Mutating a nanobody against an FeS assembly SUF system protein

The target is an FeS assembly SUF system protein from Bacteroidota, or possibly one domain of it: MDENNPNQNTNTVSENYPVTEDRVIDAIRMVYDPELPVNVYDLGLIYEINITPPDEVHIVMTLTTPNCPSALTLPGEVETMVCSLPEVGKCTLEVTFDPPYTMDMMTDAAKLEMGLMY

The starting binder is a nanobody: QVQLVESGGGSVQAGGSLRLSCAASGSLPSNAAMGWFRQAPGKEREGVAALSRVLGRTYYADSVKGRFTVSLDNAKNTVYLQMNSLKPEDTALYYCAASSTPSVSWKGLSSYAYWGQGTQVTVSA

Co-folded model of the target and the binder:
């Protein structure tokens, strides 16, 4: 319950701790494909997380297909979630289909969740 | 189960070269990122080199850039680290690691689900 914190103090946090891979991955895991019960990280949609000190993050990602409904929303959701981390000062995101996504890119746990394990 | 087995470590004089190998056994995903990390006594494990299989990109710590080369033999599921112009500060236990997703997360440990037991590299002055 946030009753006595009416403003965000955004000017002090980014100076005090570095961006870490764990924090970026945790942020990405909060984003789900709208059609699948799997977050975009465990789905295998993230090809690269590049952290450049002190506070720059670049993400390379793909989509399950170029023409799916999620193509309009997922990249923006990932970028927003990562760029909103207080320790992140600069955040960029690239979408690529080279190589194209394949379902074998998801984690084994995600494959089990989807019923795709053979 | 996926297992990573490092080999090729040893002792060498400064300026020498070593080539480390990391053979994957079991069902490692063909799109897994792979990397080399090292840990000297009393220090935190640090990234040395990484390779994104999906992007075909390689990554190096500044301290080894130009001296170390990571490469992959896809047919053998084996990643290599060629270490040239070795320095005493390169002395460490070297670990091979592989991710469970295609994502390479340079310098971070969190994306790497599989780790080898390590191979010792000792560089004497």
């Amino acid at each position: 319950m946030d009753e006595n914190n009416p403003n965000q103090n955004t000017n002090t946090v980014s100076e005090n701790y570095p961006v870490t891979e764990d924090r970026v991955i945790d942020a990405i895991r909060m984003v789900y494909d709208p059609e699948l019960p799997v977050n975009v990280y465990d789905l295998g949609l993230i090809y690269e997380i590049n952290i450049t000190p002190p506070d720059e993050v670049h993400i390379v990602m793909t989509l399950t297909t170029p023409n799916c409904p999620s193509a309009l929303t997922l990249p923006g959701e990932v970028e927003t979630m990562v760029c909103s981390l207080p320790e992140v000062g600069k955040c960029t995101l690239e979408v690529t289909f080279d190589p194209p996504y394949t379902m074998d890119m998801m984690t084994d746990a995600a494959k089990l969740e989807m019923g795709l394990m053979y | 189960q996926v297992q990573l087995v490092e080999s090729g470590g040893g002792s060498v004089q400064a300026g020498g070269s070593l080539r480390l190998s990391c053979a994957a056994s079991g069902s490692l995903p063909s799109n897994a990122a792979m990397g080399w990390f090292r840990q000297a006594p009393g220090k935190e494990r640090e990234g040395v080199a990484a390779l994104s299989r999906v992007l075909g990109r390689t990554y190096y710590a500044d301290s080894v850039k130009g001296r170390f080369t990571v490469s992959l033999d896809n047919a053998k599921n084996t990643v290599y680290l060629q270490m040239n112009s070795l320095k005493p500060e390169d002395t460490a236990l070297y670990y091979c690691a592989a991710s469970s997703t295609p994502s390479v997360s340079w310098k971070g440990l969190s994306s790497y689900a599989y780790w080898g037991q390590g191979t010792q590299v000792t560089v004497s002055a």

The site centers on a target strand running from Tyr47 to Ile51, flanked by a helix carrying acidic Glu21 and Asp22 and by the stretch from Asp98 to Ala109. The nanobody meets it with its CDR2 and CDR3 loops. Residues are numbered sequentially along each chain, not by an antibody scheme.

All structures and binding outcomes here are predictions, with no measurements behind them. Each design adds a mutation to the current lead, initially the starting nanobody, and is carried forward only if it ranks higher.

P102S, in CDR3, ranks lower. The binder's proline rests against target Gly44, Tyr47 and Met105. Serine keeps Met105 and hydrogen bonds to the Gly44 backbone, but loses Tyr47. The new polar contact apparently cannot replace the ring's packing.

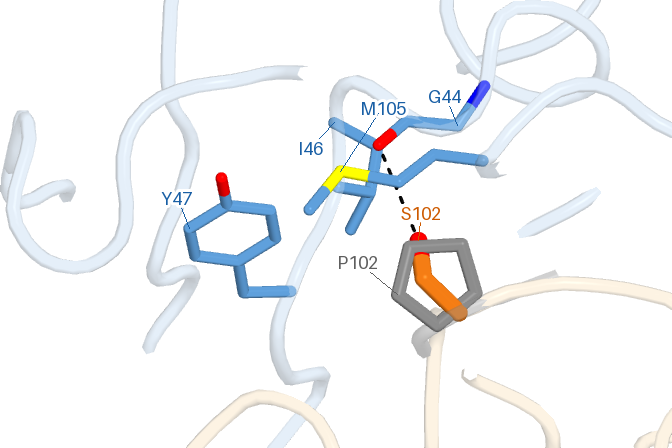
P102S near target Gly44, Tyr47 and Met105, with the old side chain gray, the new one orange and target residues blue. Throughout, dashed lines are the polar contacts of just the one model drawn; the text counts only contacts that most of the models share.

With L55H, in CDR2, predicted binding is much weaker. Leucine nestles among target Tyr47, Glu48 and Val60, whereas the histidine design has no reliably modelled pose. A rigid, polar ring may fit this partly hydrophobic patch poorly.

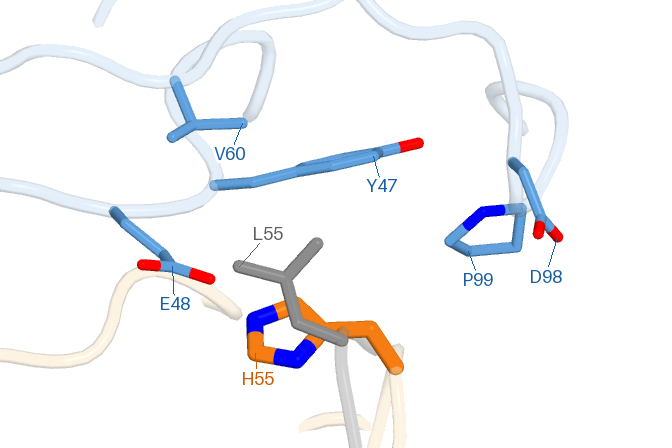
L55H beside target Tyr47, Glu48 and Val60.

S30R, in CDR1, ranks about the same. Neither serine nor arginine holds a steady contact with the target, so the added positive charge seems to find no partner.

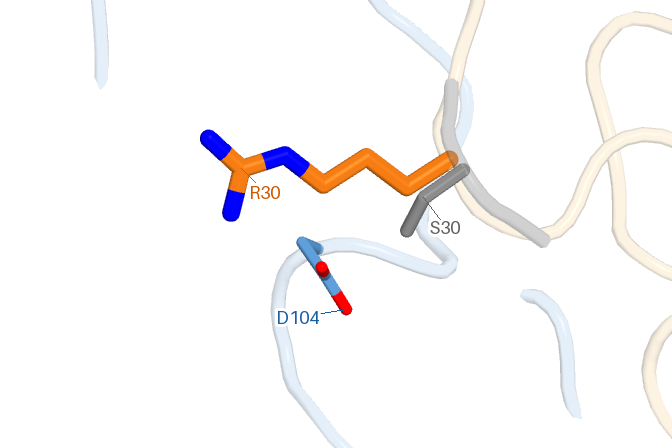
S30R with target Asp104.

S103F, in CDR3, weakens predicted binding. Serine lies against target Ile46, and their backbones hydrogen bond. Phenylalanine contacts target Tyr41 and Tyr47 instead. Binder Ser110 gains a hydrogen bond to target Glu21, but binder Pro102 loses its packing on Tyr47, and binder Val104 loses its backbone bond to Tyr47 and its contact with target Glu48. The large ring seems to unsettle its neighbors.

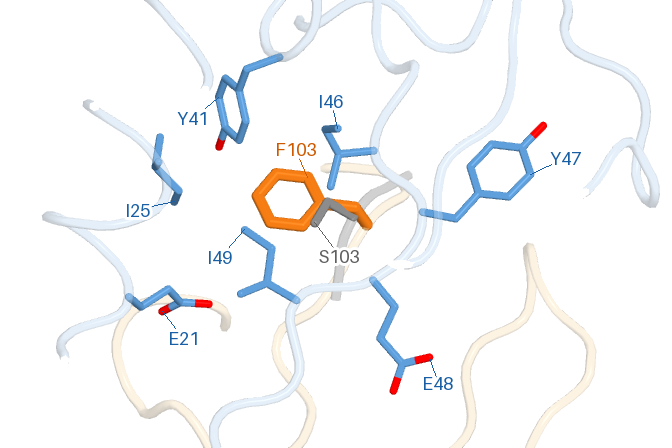
S103F among target Tyr41, Ile46 and Tyr47.

S52F, in CDR2, ranks far lower. Serine only grazes target Tyr47, and with phenylalanine the nanobody cannot be placed with confidence. There may be no room for a ring here.

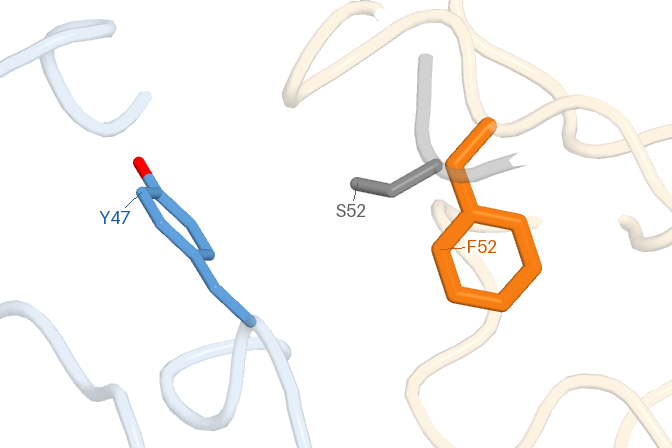
S52F next to target Tyr47.

Predicted binding is also much weaker for G108R, in CDR3. Glycine just brushes target Glu21. Arginine could in principle pair with that acid, yet no dependable pose emerges. The loop may need glycine's small size or backbone freedom.

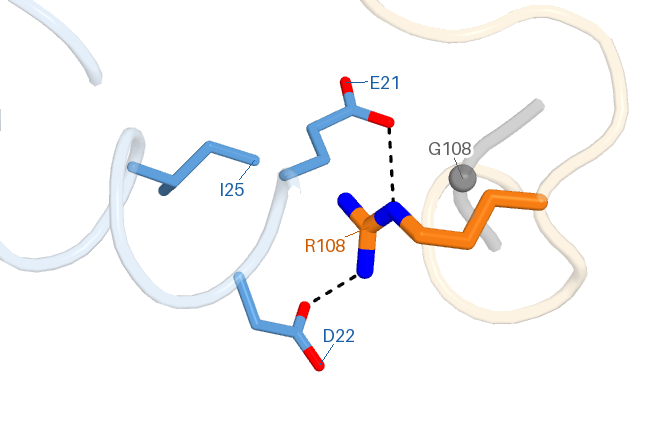
G108R with target Glu21, Asp22 and Ile25.

P102F ranks lower. Phenylalanine keeps proline's contacts with target Tyr47 and Met105 but loses Gly44, and the pose shifts. New contacts form, including binder Asn31 with the target's Asp104 backbone, while binder Val54 leaves target Tyr47 and Pro99, and binder Leu55 leaves Glu48. Together with P102S, this suggests that proline's compact, rigid shape matters.

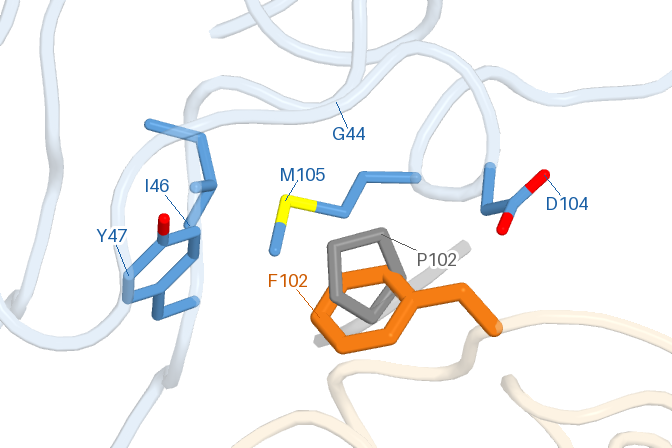
P102F near target Gly44, Tyr47, Asp104 and Met105.

S110R, in CDR3, leaves predicted binding essentially unchanged. Serine hydrogen bonds to target Asp22 and, through its backbone, to Glu21. Arginine keeps the backbone bond, leans on target Ile25 and forms salt bridges with Asp22 and Asp26. It also approaches the target's Arg29, whose like charge may offset those gains.

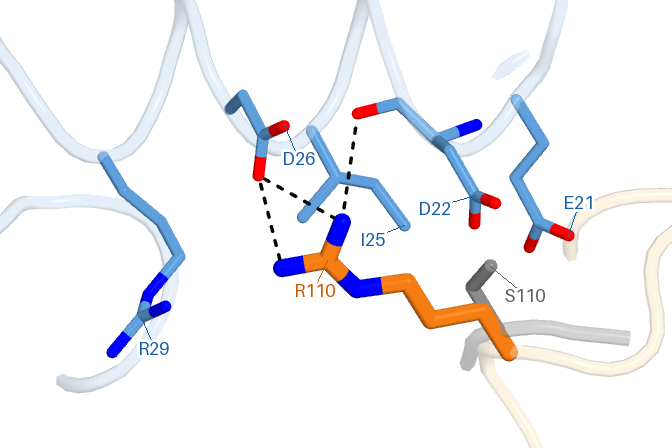
S110R with target Glu21, Asp22, Ile25, Asp26 and Arg29.

K107R, in CDR3, ranks higher and becomes the current lead. Lysine has no lasting target contact, while arginine hydrogen bonds to the backbone of target Ile51 and lies against Pro53. The charge is the same, so the gain probably comes from arginine's longer reach and flat, hydrogen-bonding tip.

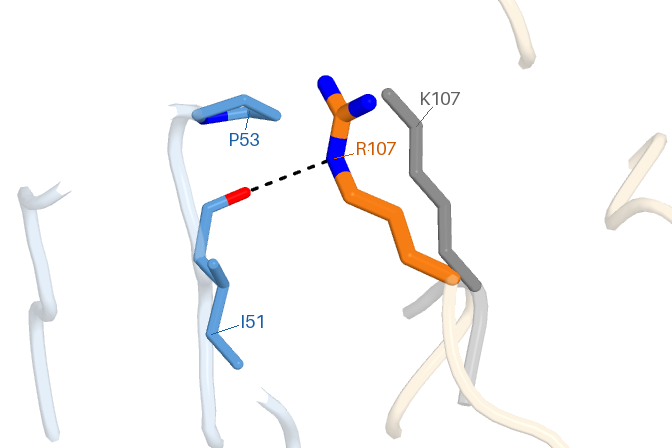
K107R beside target Ile51 and Pro53.

R57K, in CDR2, ranks level with the current lead and is not kept. Both residues form a salt bridge with target Glu48, suggesting that either positive side chain will do.

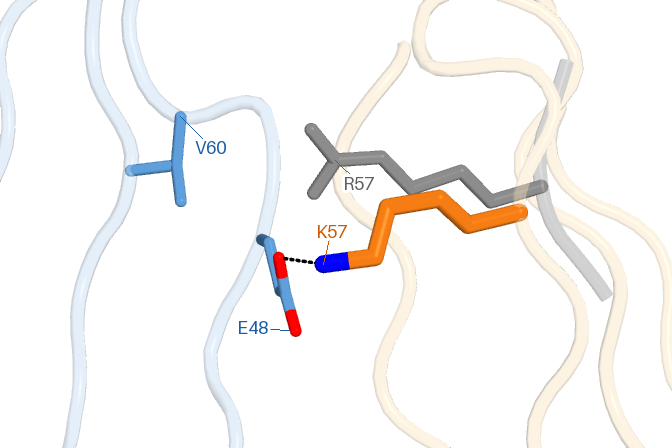
R57K with target Glu48 and Val60.

For Y59F, in CDR2, predicted binding is weaker. Both rings pack against target Glu48, but only tyrosine hydrogen bonds to it. Since the mutation removes just the hydroxyl, that bond is the likely difference.

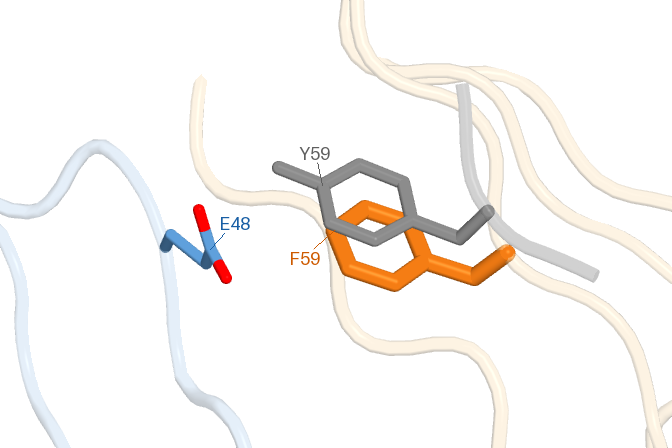
Y59F next to target Glu48.

S100E, in CDR3, strengthens predicted binding and joins K107R in the current lead. Serine hardly reaches target Thr107, whereas glutamate packs against it and hydrogen bonds to the backbone of target Asp108. Binder Thr101 also settles onto target Gly44, and binder Leu55 regains contact with Val60. These gains appear to outweigh the closeness of Asp108's negative charge.

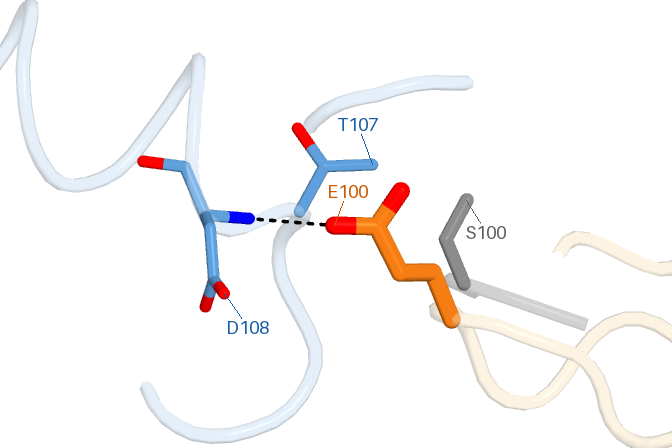
S100E with target Thr107 and Asp108.

G108E ranks far lower. Glutamate makes fuller contact with target Glu21 than glycine does, but binder Ser105 loses its hydrogen bond to Glu21, and binder Leu55 and Arg107 lose packing on target Val60 and Ile51, respectively. Repulsion may contribute, but arginine also fares badly here, so losing glycine itself is the simpler explanation.

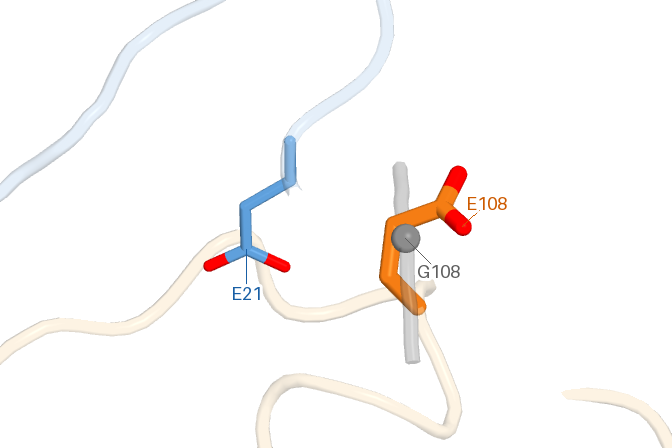
G108E beside target Glu21.

With S103V, predicted binding is stronger, and the mutation is added to the current lead. Serine at this stage touches target Tyr41 and Ile46. Valine keeps both and extends to Glu48 and Ile49, while binder Trp106 gains contact with target Asn50. The backbone bond to Ile46 goes, as does the one from binder Ser111 to target Glu21. A small, branched hydrophobic side chain seems to fill a space that phenylalanine overfills.

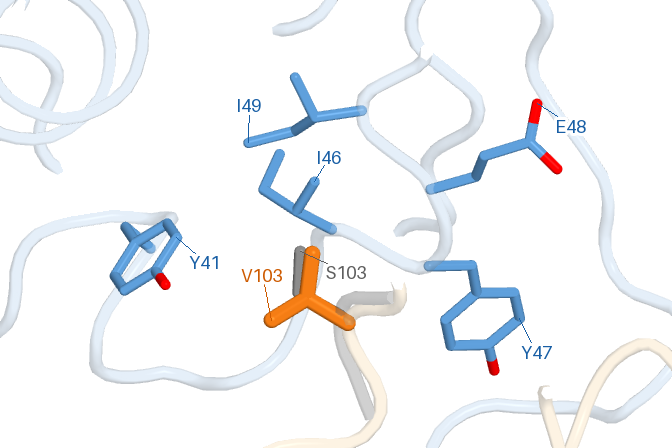
S103V among target Tyr41, Ile46, Glu48 and Ile49.

S105E, in CDR3, ranks much lower. Serine hydrogen bonds to target Glu21, and the glutamate design finds no convincing pose. Replacing a small hydrogen bond donor with a longer acid probably sets up repulsion with Glu21.

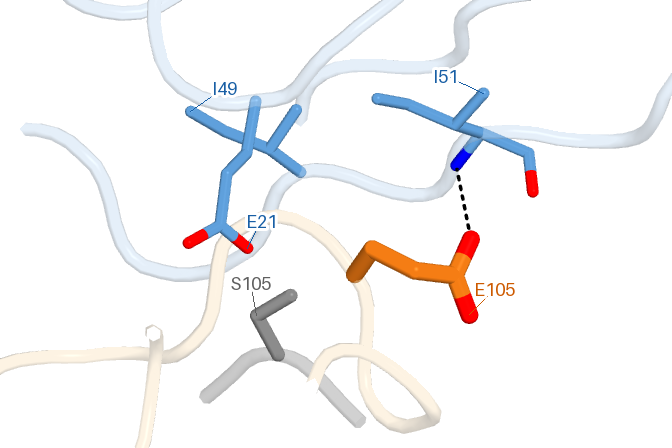
S105E with target Glu21, Ile49 and Ile51.

V104S, in CDR3, makes predicted binding far weaker. Valine pairs its backbone with those of target Tyr47 and Ile49 and rests on Glu48, but serine only skims Tyr47. Binder Trp106 loses target Asn50, and binder Arg107 loses its Ile51 hydrogen bond and Pro53 contact. Valine favors strand conformations, so it may hold the backbone in shape for pairing.

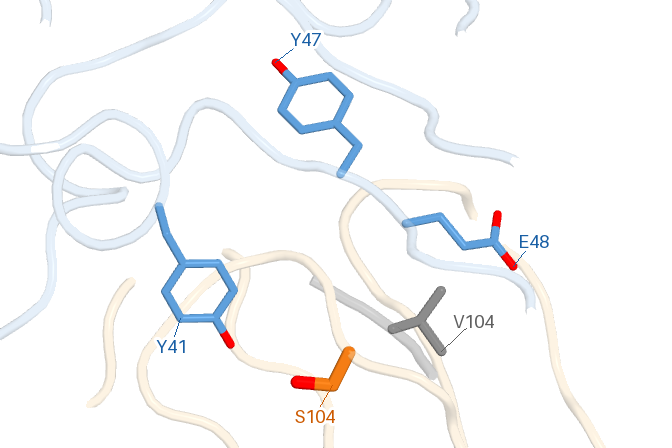
V104S near target Tyr41, Tyr47 and Glu48.

T101L, in CDR3, ranks far below the current lead. Threonine sits against target Gly44, and with leucine the pose becomes uncertain. Crowding is plausible, though there are no new contacts to confirm it.

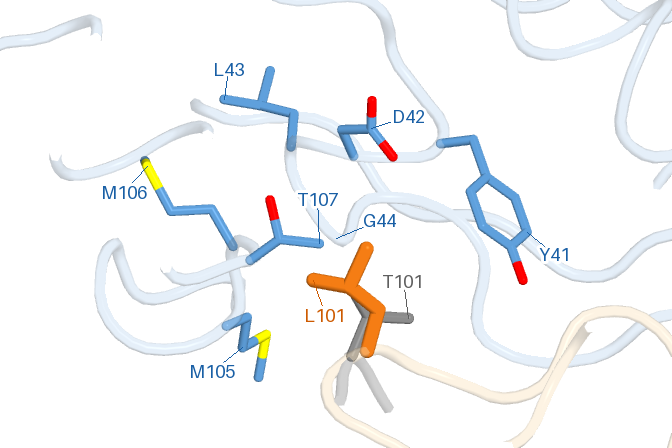
T101L laid onto the earlier design's pose, with target Tyr41, Gly44, Met105 and Thr107.

Predicted binding is much weaker with S111Y, in CDR3. Serine lightly touches target Glu21, Ile25 and Tyr41, while tyrosine holds no steady contact. Binder Glu100 loses target Thr107 and Asp108, and binder Thr101 loses Gly44, suggesting that the extra bulk displaces the loop.

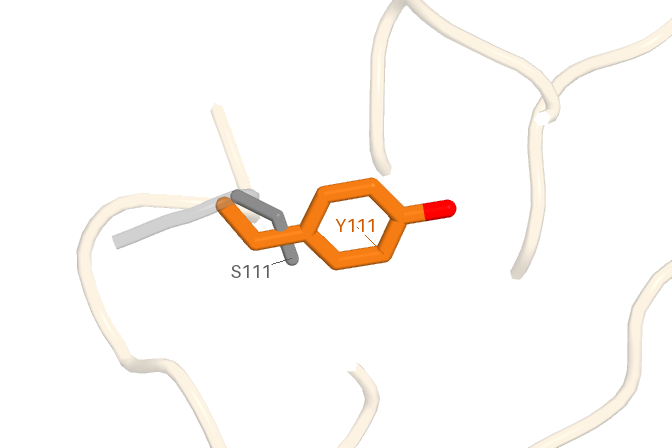
S111Y with the old binder laid onto the new pose and no target residue close enough to draw.

The best design combines K107R, S100E and S103V. It ranks far higher than the starting nanobody, and its interface is predicted with confidence.

Its sequence is: QVQLVESGGGSVQAGGSLRLSCAASGSLPSNAAMGWFRQAPGKEREGVAALSRVLGRTYYADSVKGRFTVSLDNAKNTVYLQMNSLKPEDTALYYCAASETPVVSWRGLSSYAYWGQGTQVTVSA

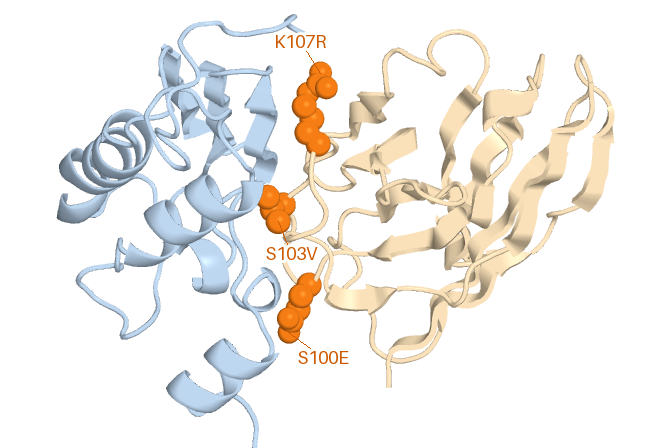
The final complex, with the target pale blue, the binder pale orange and the side chains from S100E, S103V and K107R as orange spheres.

The predictions favor a binder built around the target's Tyr47 to Ile51 strand. In the binder's CDR3, that means a strand-forming valine at 104 for backbone pairing, a compact hydrophobic residue at 103, proline at 102 and arginine at 107 to reach target Ile51 and Pro53. In CDR2, leucine at 55, a tyrosine hydroxyl at 59 and either arginine or lysine at 57 surround target Glu48. On the flanks, a small donor such as binder Ser105 suits target Glu21, and binder Glu100 reaches the target's Asp108 backbone.

The predictions disfavor bulky replacements at binder positions 52, 101, 102, 103 and 111, the polar substitutions tried at 55, 102 and 104, an acid at 105, and either charge in place of Gly108. Although the site is acidic, extra positive charge alone brings no predicted gain. The favored side chains add packing or reach the target's backbone while leaving the central strand pairing intact.